# A nanobody against a Rieske domain-containing protein

A tryptophan sits on a strand of the target, a Rieske domain-containing protein from Burkholderiales, with leucines and a loop glutamine nearby. This patch faces the binder, a nanobody of 120 residues.

Target sequence: MLPTASSPDTALLAAGAVRDLPPGGRKLVFTPGGQSILLLNVEGEFYALENSCPHAGASMAGGNCDAHVLSCPAHGLKFDIRSGRCTASPQMTIPLYEVLVRQGLLWLKPPDNCC

Starting nanobody: QVQLVESGGGMVQPGGSLRLSCAASGFTFENLPMSWVRRAPGKGPEWVSVIANYNGITSYADSVEGRFTISRDNAKNTLYLQMNSLKPEDTALYYCARLNLRRDLSYEYWGQGTQVTVSS

Folding the sequences together gives this model.
Amino acid sequence: MLPTASSPDTALLAAGAVRDLPPGGRKLVFTPGGQSILLLNVEGEFYALENSCPHAGASMAGGNCDAHVLSCPAHGLKFDIRSGRCTASPQMTIPLYEVLVRQGLLWLKPPDNCC
Amino acid sequence: QVQLVESGGGMVQPGGSLRLSCAASGFTFENLPMSWVRRAPGKGPEWVSVIANYNGITSYADSVEGRFTISRDNAKNTLYLQMNSLKPEDTALYYCARLNLRRDLSYEYWGQGTQVTVSS
């Protein structure tokens, strides 16, 4: 069916070339407002999450990632990057960005741009 | 009333250069990523290049990388494609396209196209 018109105030963010984020790689991207976003390539699948641990605000960029489980480097809290949920406390979540791969680039869709 | 009007095409010899322009109206040009797409004789549409709306990041098809440069002038609502070292296989009708920002970056609107012919 016809797509629903979306709000014009939410724009996709170009996050760099696909080739610059190989499997096992990660990088930081910043929004115009200065929000830090962590991008991960896990076995060919791209994930993007707000780069702030919801427990105490620490950067997630240095955390160990075992399969789809990313550990906060500050306190070891573990998050499933597919859902953003903390494994030990599922009410604690990290906002996710949708990642689109198109025309050789990674594009991020903000989490506030629903329906 | 979205309008996209391409210009700057023509006939050139191999190794030559052309600069294409796309005049945009009817929308807030600076808020949208823009792309060049071409259709060669007997072939379907082929993506050529994209330029992002916010941070100016660009990308190119392998067939044109190093030879073509996409740019935009938001003050003039104009998209450009500088084409250098042209080859006969670059012969095509060239379109600028406005991308769908909401979902999948599909092409929402197209111009009428401008013909580029590379021939001796």

All structures and binding outcomes here are computational estimates, and none has been measured. Numbering is sequential along each chain and follows no antibody scheme.

At the start, binder P33 and V50 lie against that tryptophan, target W107, while binder W47, V50, S59 and Y107 gather around target Q103. Each step makes one or more substitutions in the template, meaning the best design so far.

## CDR2 and CDR3 around the target's strands

Do V50H, Y54H and L105E together leave the target more firmly bound than the template does? No, the prediction is less firmly, and the template stays.

In CDR2, binder V50 rests on target Q103, L105 and W107, and binder Y54 on target L13 and P32. In CDR3, binder L105 lies against target L12 and R102, and its backbone hydrogen-bonds to the latter. More polar side chains may suit these surfaces poorly, but the variant cannot be placed reliably, and no single substitution can be blamed.

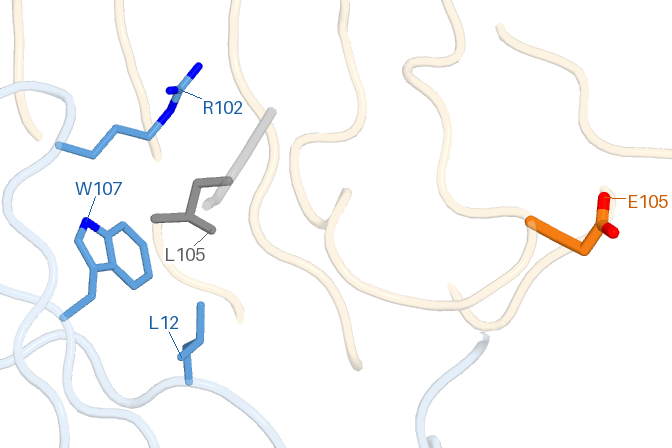
L105E, overlaid on the earlier pose, with the old side chain gray, the new one orange, and target L12, R102 and W107 blue. These views use one predicted model apiece and draw its polar contacts as dashes; the discussion ignores those that don't recur across predictions.

Is R102V in the binder's CDR3 likely to gain or lose affinity? Likely neither; predicted affinity holds, and the substitution is not kept.

The arginine only grazes target P3, whereas valine packs against it. This small nonpolar contact seems to add little.

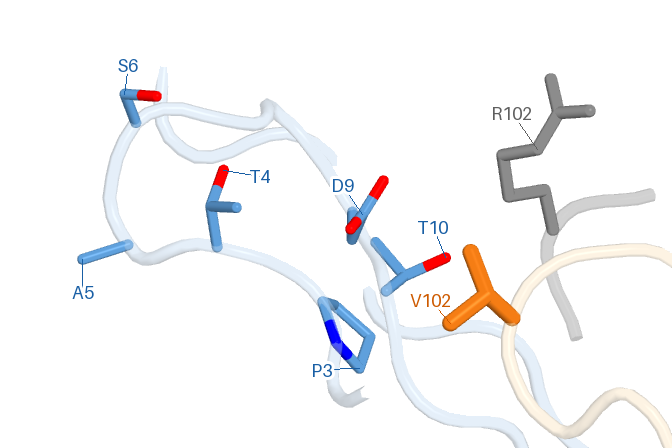
R102V near target P3, T4, A5, S6, D9 and T10.

Is the combination of V50A, S59F and L105I deleterious to binding? Yes, it is predicted to be, and it is set aside.

Alanine offers less surface to target Q103, L105 and W107. Phenylalanine lacks the hydroxyl through which binder S59, in CDR2, bonds to the backbone of target Q103, and isoleucine reshapes the side chain lying on target L12 and R102. Any of these could matter, and no dependable pose emerges.

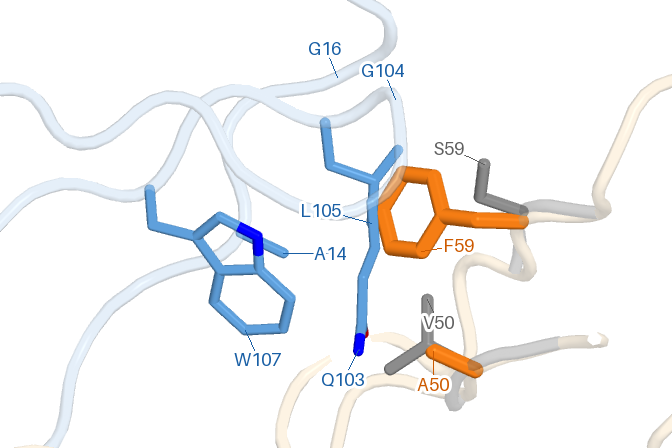
S59F and V50A, overlaid on the earlier pose, near target Q103, G104, L105 and W107.

What is the expected binding outcome of N55D? Probably diminished binding, so the asparagine stays.

Binder N55, in CDR2, hydrogen-bonds to the backbone of target A14. Aspartate has nearly the same shape but is charged and cannot donate a hydrogen bond. That may explain the loss, although the variant's placement is uncertain.

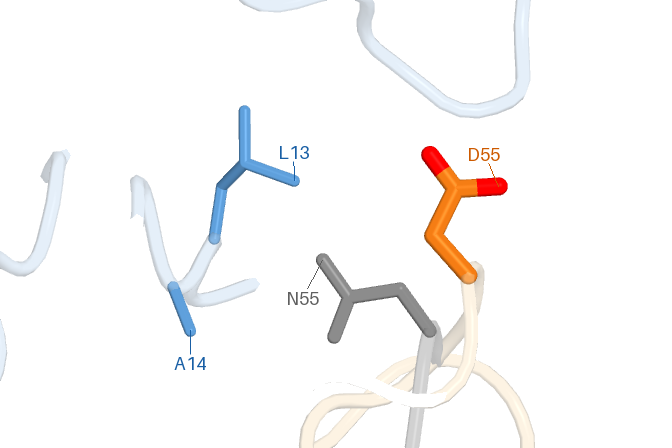
N55D beside target L13 and A14.

If the binder carried S106E, would its binding get stronger? No, modelled binding stays about the same, and the template is unchanged.

A glutamate here in CDR3 could in principle pair with target R102. Like the serine, however, it only brushes that residue, and no salt bridge appears.

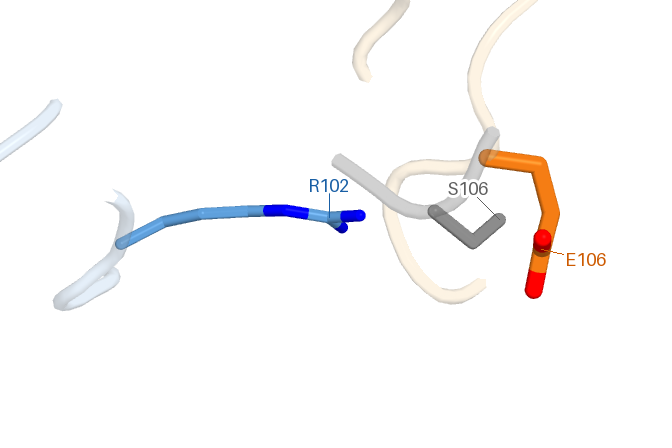
S106E with target R102.

Does V50F give a firmer hold on the target than the template has? No, the computed hold is looser, and valine is retained.

Binder V50 already meets target Q103, L105 and W107. Phenylalanine keeps the nonpolar character but adds a large ring, so crowding is a reasonable inference, though there is no trustworthy pose to confirm it.

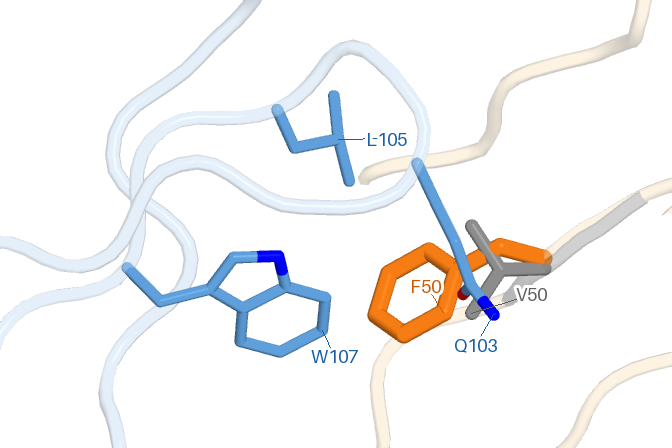
V50F, overlaid on the earlier pose, with target Q103, L105 and W107.

Should T58Y be expected to gain or lose affinity? Neither; affinity probably holds, and threonine stays.

Either residue at this CDR2 position makes only glancing contact with target L105. The pose shifts, so that binder L101 gains a backbone-to-backbone hydrogen bond with target L12 while binder N55 loses its bond to target A14. The two changes may offset each other.

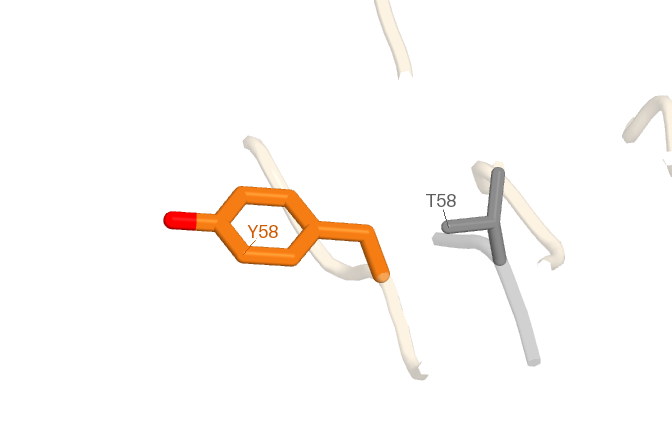
T58Y, with no target residue close enough to be drawn.

Is N53Q deleterious to binding? No, it is predicted to be advantageous, and the variant becomes the template.

Binder N53, in CDR2, scarcely reaches target L12. Glutamine, one methylene longer, hydrogen-bonds to that residue's backbone. The pose also moves: binder R103 gains a salt bridge with target E98 and packing on target L100, and binder Y107 settles against target Q103. Binder I57 and L101 lose their packing on target L105 and L12, respectively. The extra reach plausibly helps, together with the rearrangement.

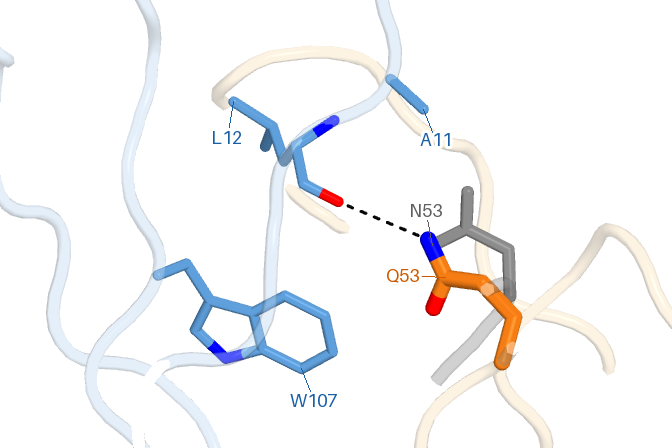
N53Q with target A11, L12 and W107.

## Around target Q103 and W107

What outcome is expected from V50Y? Probably greatly diminished binding, so the template stands.

Binder V50 now rests on target Q103 and L105. Tyrosine brings an aromatic ring and a hydroxyl that needs a partner, and the variant finds no convincing placement. Taken with V50F, this suggests that the space is too tight for a ring.

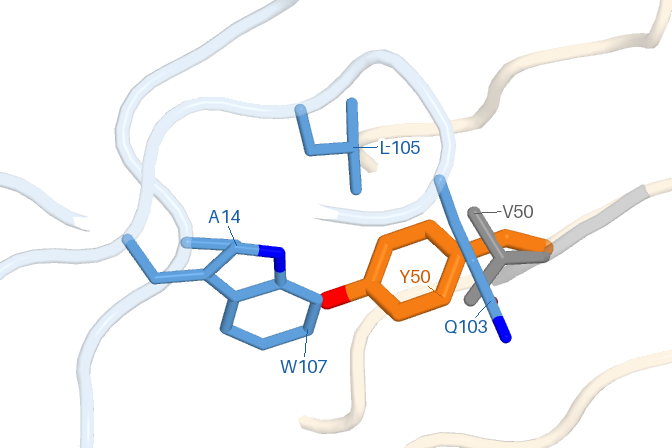
V50Y, overlaid on the earlier pose, with target A14, Q103, L105 and W107.

Would binding get stronger if the binder carried S35H? No, it is predicted to weaken sharply, and serine is kept.

Binder S35, in CDR1, hydrogen-bonds to target Q103. Histidine can also form hydrogen bonds, but its ring probably cannot fit where the small hydroxyl does. The variant's own contacts are unresolved.

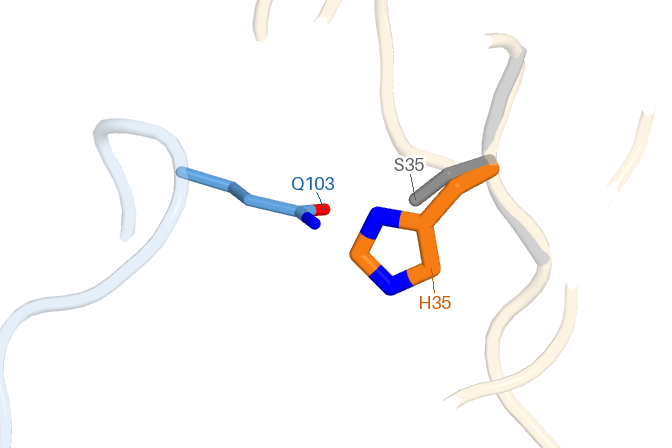
S35H, overlaid on the earlier pose, with target Q103.

Do S59R, L101I and R103Q leave the target more firmly bound? No, far less firmly in the model, and this set is dropped.

Binder S59 bonds to the backbone of target Q103 and fits against target G104 and L105, where arginine may be too long. In CDR3, binder L101 touches target A11, and R103Q removes the charge that pairs with target E98. Without a reliable pose or separate variants, their shares of the loss are unknown.

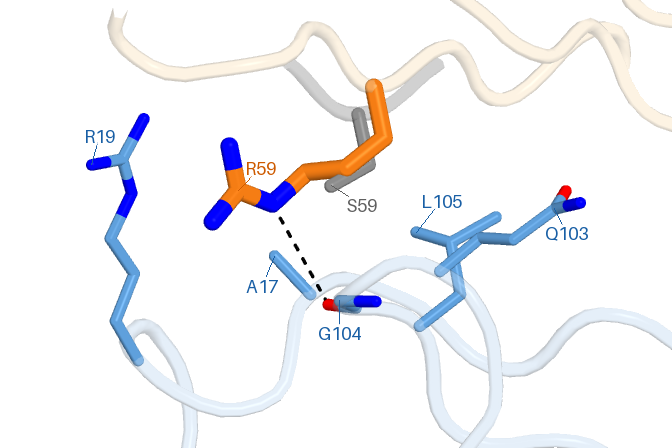
S59R near target A17, R19, Q103, G104 and L105.

Is the P33W variant likely to gain or lose affinity? It is predicted to lose affinity, so proline remains.

Binder P33, in CDR1, lays its compact ring against target W107, a common and favorable pairing. Tryptophan is much larger and releases proline's restraint on the backbone. Either effect might hurt, but the variant cannot be positioned with confidence.

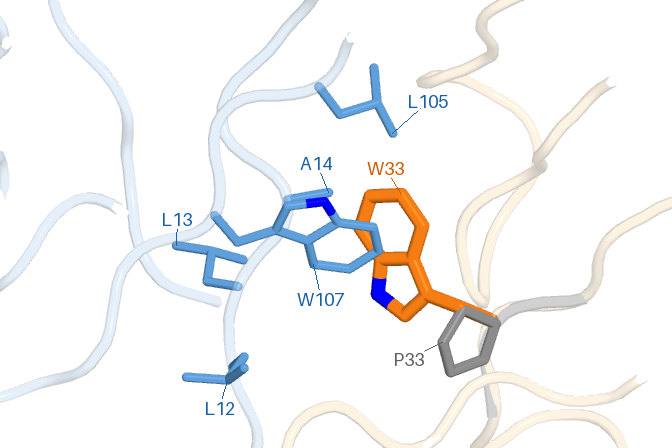
P33W, overlaid on the earlier pose, near target L12, L13, A14, L105 and W107.

## CDR3 and the target's N-terminal segment

Is L105D in the binder deleterious to binding? No, it is predicted to be highly advantageous, and it enters the template.

Binder L105 packs against target L12, R102 and W107 and makes a backbone hydrogen bond to that arginine. Aspartate keeps no stable contact with the target, and the pose shifts. Binder N31 now meets target T10, and binder L32 meets target S7 and D9. Binder R103 leaves target E98 and L100, and binder D104 loses its backbone bond to target R102.

The benefit therefore seems indirect: replacing the leucine with aspartate may let the nanobody settle against the target's short N-terminal helix. The earlier glutamate and isoleucine at this position came with other substitutions, so neither tests that idea.

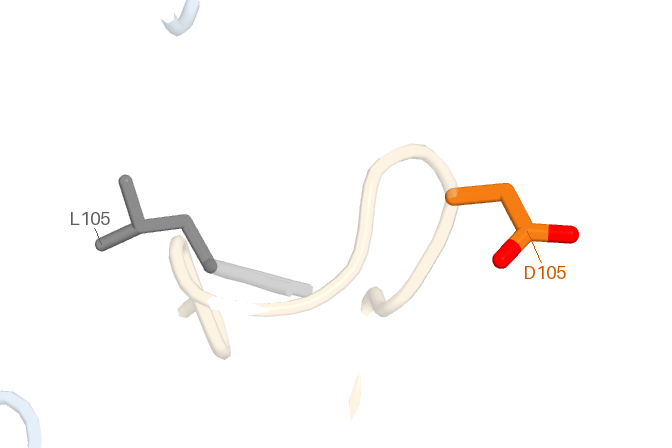
L105D, with the old binder overlaid on the new pose and no target residue close enough to be drawn.

What is the expected outcome of R102V on this template? Probably diminished binding, and the template is unchanged.

Binder R102 now lies against target P8, close to the like charge of target K109. Valine removes that possible repulsion but makes no lasting contact. Binder L32 also loses target S7, although binder D104 gains packing on target R102. The lost packing may outweigh the gains, which would explain why a previously neutral substitution now has a cost.

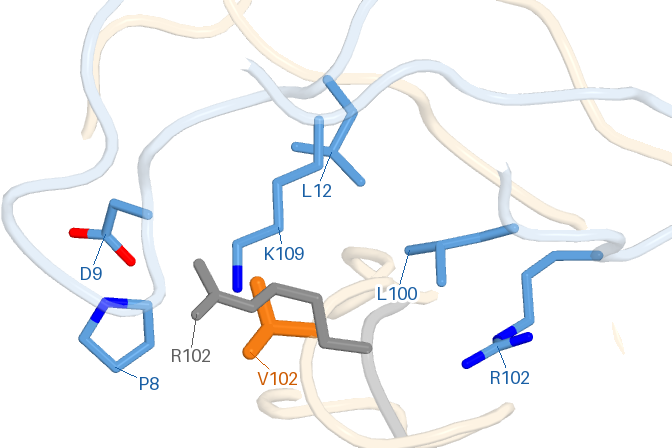
R102V near target P8, D9, L12, L100, R102 and K109.

If the binder carried Y109M, would it bind more strongly? No, predicted binding becomes much weaker, and tyrosine stays.

Binder Y109, in CDR3, only skims target T4, and methionine has no persistent contact, so the local change hardly explains the result. Elsewhere, binder N31 and L32 lose their packing on target T10 and S7, and binder Q53 loses a bond to the backbone of target D9. The tyrosine may support the arrangement that allows those contacts.

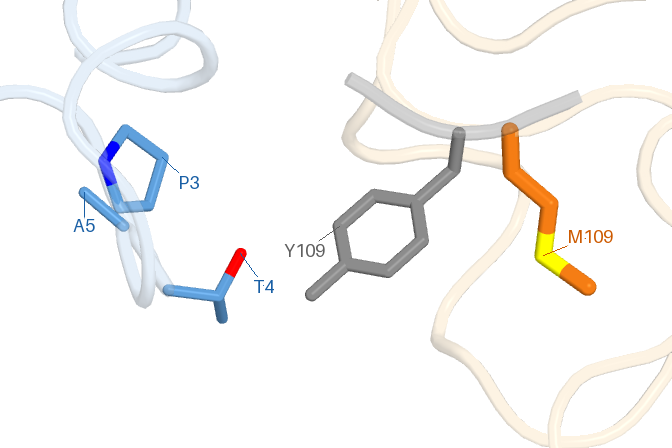
Y109M near target P3, T4 and A5.

Does L101P leave the target held more firmly than the template does? No, far less firmly by computation, so it is discarded.

Binder L101 now packs against target D9, L12, R102 and W107, and its backbone hydrogen-bonds to target D9 and R102. Proline has no amide hydrogen and restricts the backbone, so it could disrupt both bonding and packing. No credible pose is available to check this.

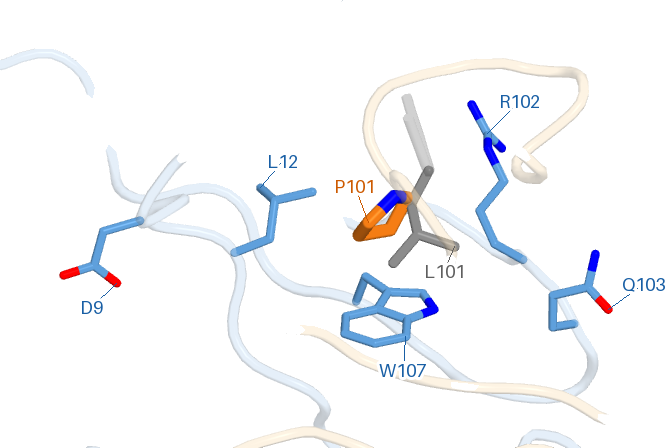
L101P with target D9, L12, R102, Q103 and W107.

Are S59T, R102K and E108D together deleterious? Yes, severely so in the prediction, and none is carried forward.

Threonine adds a methyl group where binder S59 bonds to the backbone of target Q103 and touches target L105. Lysine replaces the arginine lying on target P8 while keeping a positive charge near target K109. Binder E108, in CDR3, has no regular target partner. The variant's pose is uncertain and the cause cannot be isolated, but chemically conservative substitutions can evidently be costly.

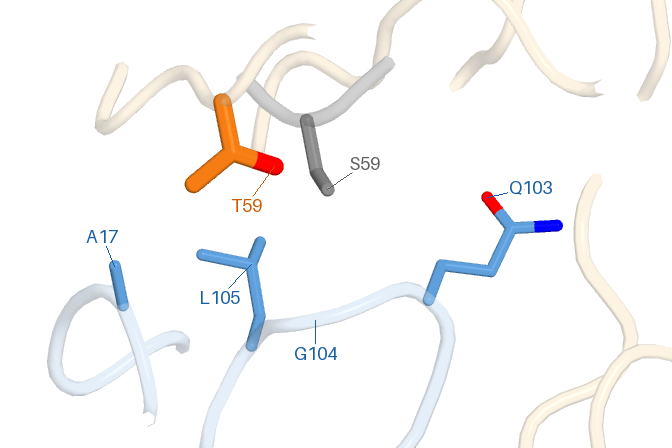
S59T near target A17, Q103, G104 and L105.

Is a variant with L99A, L101I and R102V likely to gain or lose affinity? It is predicted to gain affinity, and all three CDR3 substitutions are kept.

Binder L99 packs against target Q103, whereas A99 hydrogen-bonds to it through the backbone. Binder I101 preserves the leucine's contacts and adds packing on target Q103. Binder V102 lies against target P8, D9, L12 and K109, makes a backbone bond to target D9, and brings no positive charge near the lysine.

R102V alone is unfavorable on the same template, so its neighbors may help the loop seat the valine. The credit belongs to the combination.

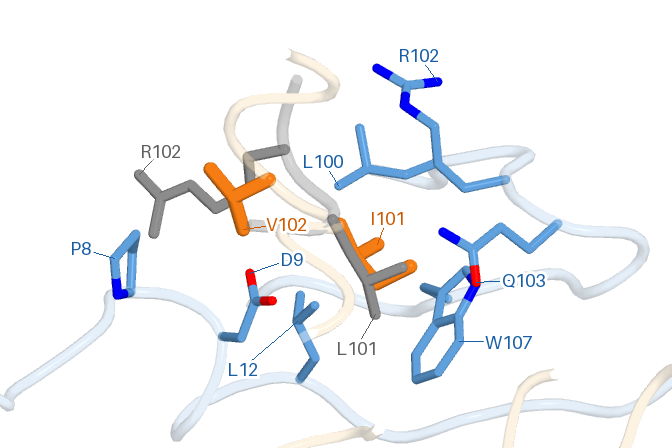
L101I and R102V with target P8, D9, L12, R102, Q103 and W107.

## The whole interface

The best design overall carries N53Q, L99A, L101I, R102V and L105D, and is predicted to bind far better than the start.

Final nanobody: QVQLVESGGGMVQPGGSLRLSCAASGFTFENLPMSWVRRAPGKGPEWVSVIAQYNGITSYADSVEGRFTISRDNAKNTLYLQMNSLKPEDTALYYCARANIVRDDSYEYWGQGTQVTVSS

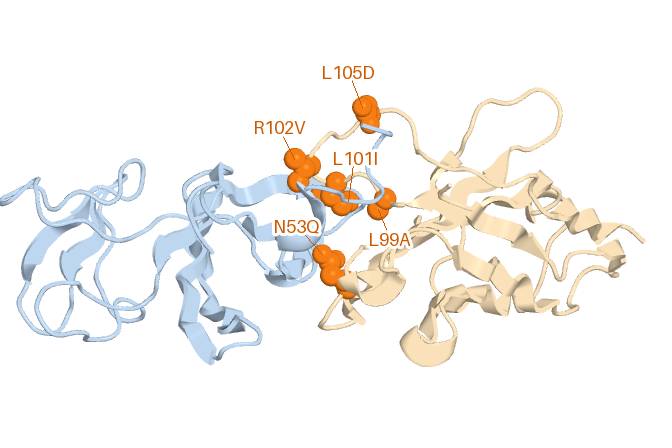
The final complex, with the target pale blue, the binder pale orange, and side chains that differ from the start as orange spheres.

The predictions favor a binder that surrounds target Q103 with hydrogen bonds, from binder S35, W47, S59, Y107 and the backbone of A99. They favor compact nonpolar side chains, binder P33, V50 and A52, against target W107. In CDR2, the amides of Q53 and N55 suit the target's exposed backbone.

Along the target's N-terminal helix, the preferred arrangement has packing from binder N31 and L32, with branched nonpolar I101 and V102 accompanied by a small A99 and free to make backbone bonds. Acidic residues meet the target's arginines: binder D104 pairs with target R102, and binder D62 and E65 with target R19, though no step tests these positions. Aspartate at binder position 105 and tyrosine at 109 are favored despite making little direct contact.

In the binder, the predictions argue against aromatic rings at positions 33, 35 and 50, aspartate at 55 and proline at 101. Replacing S59 also calls for caution, although it is only ever changed alongside other residues.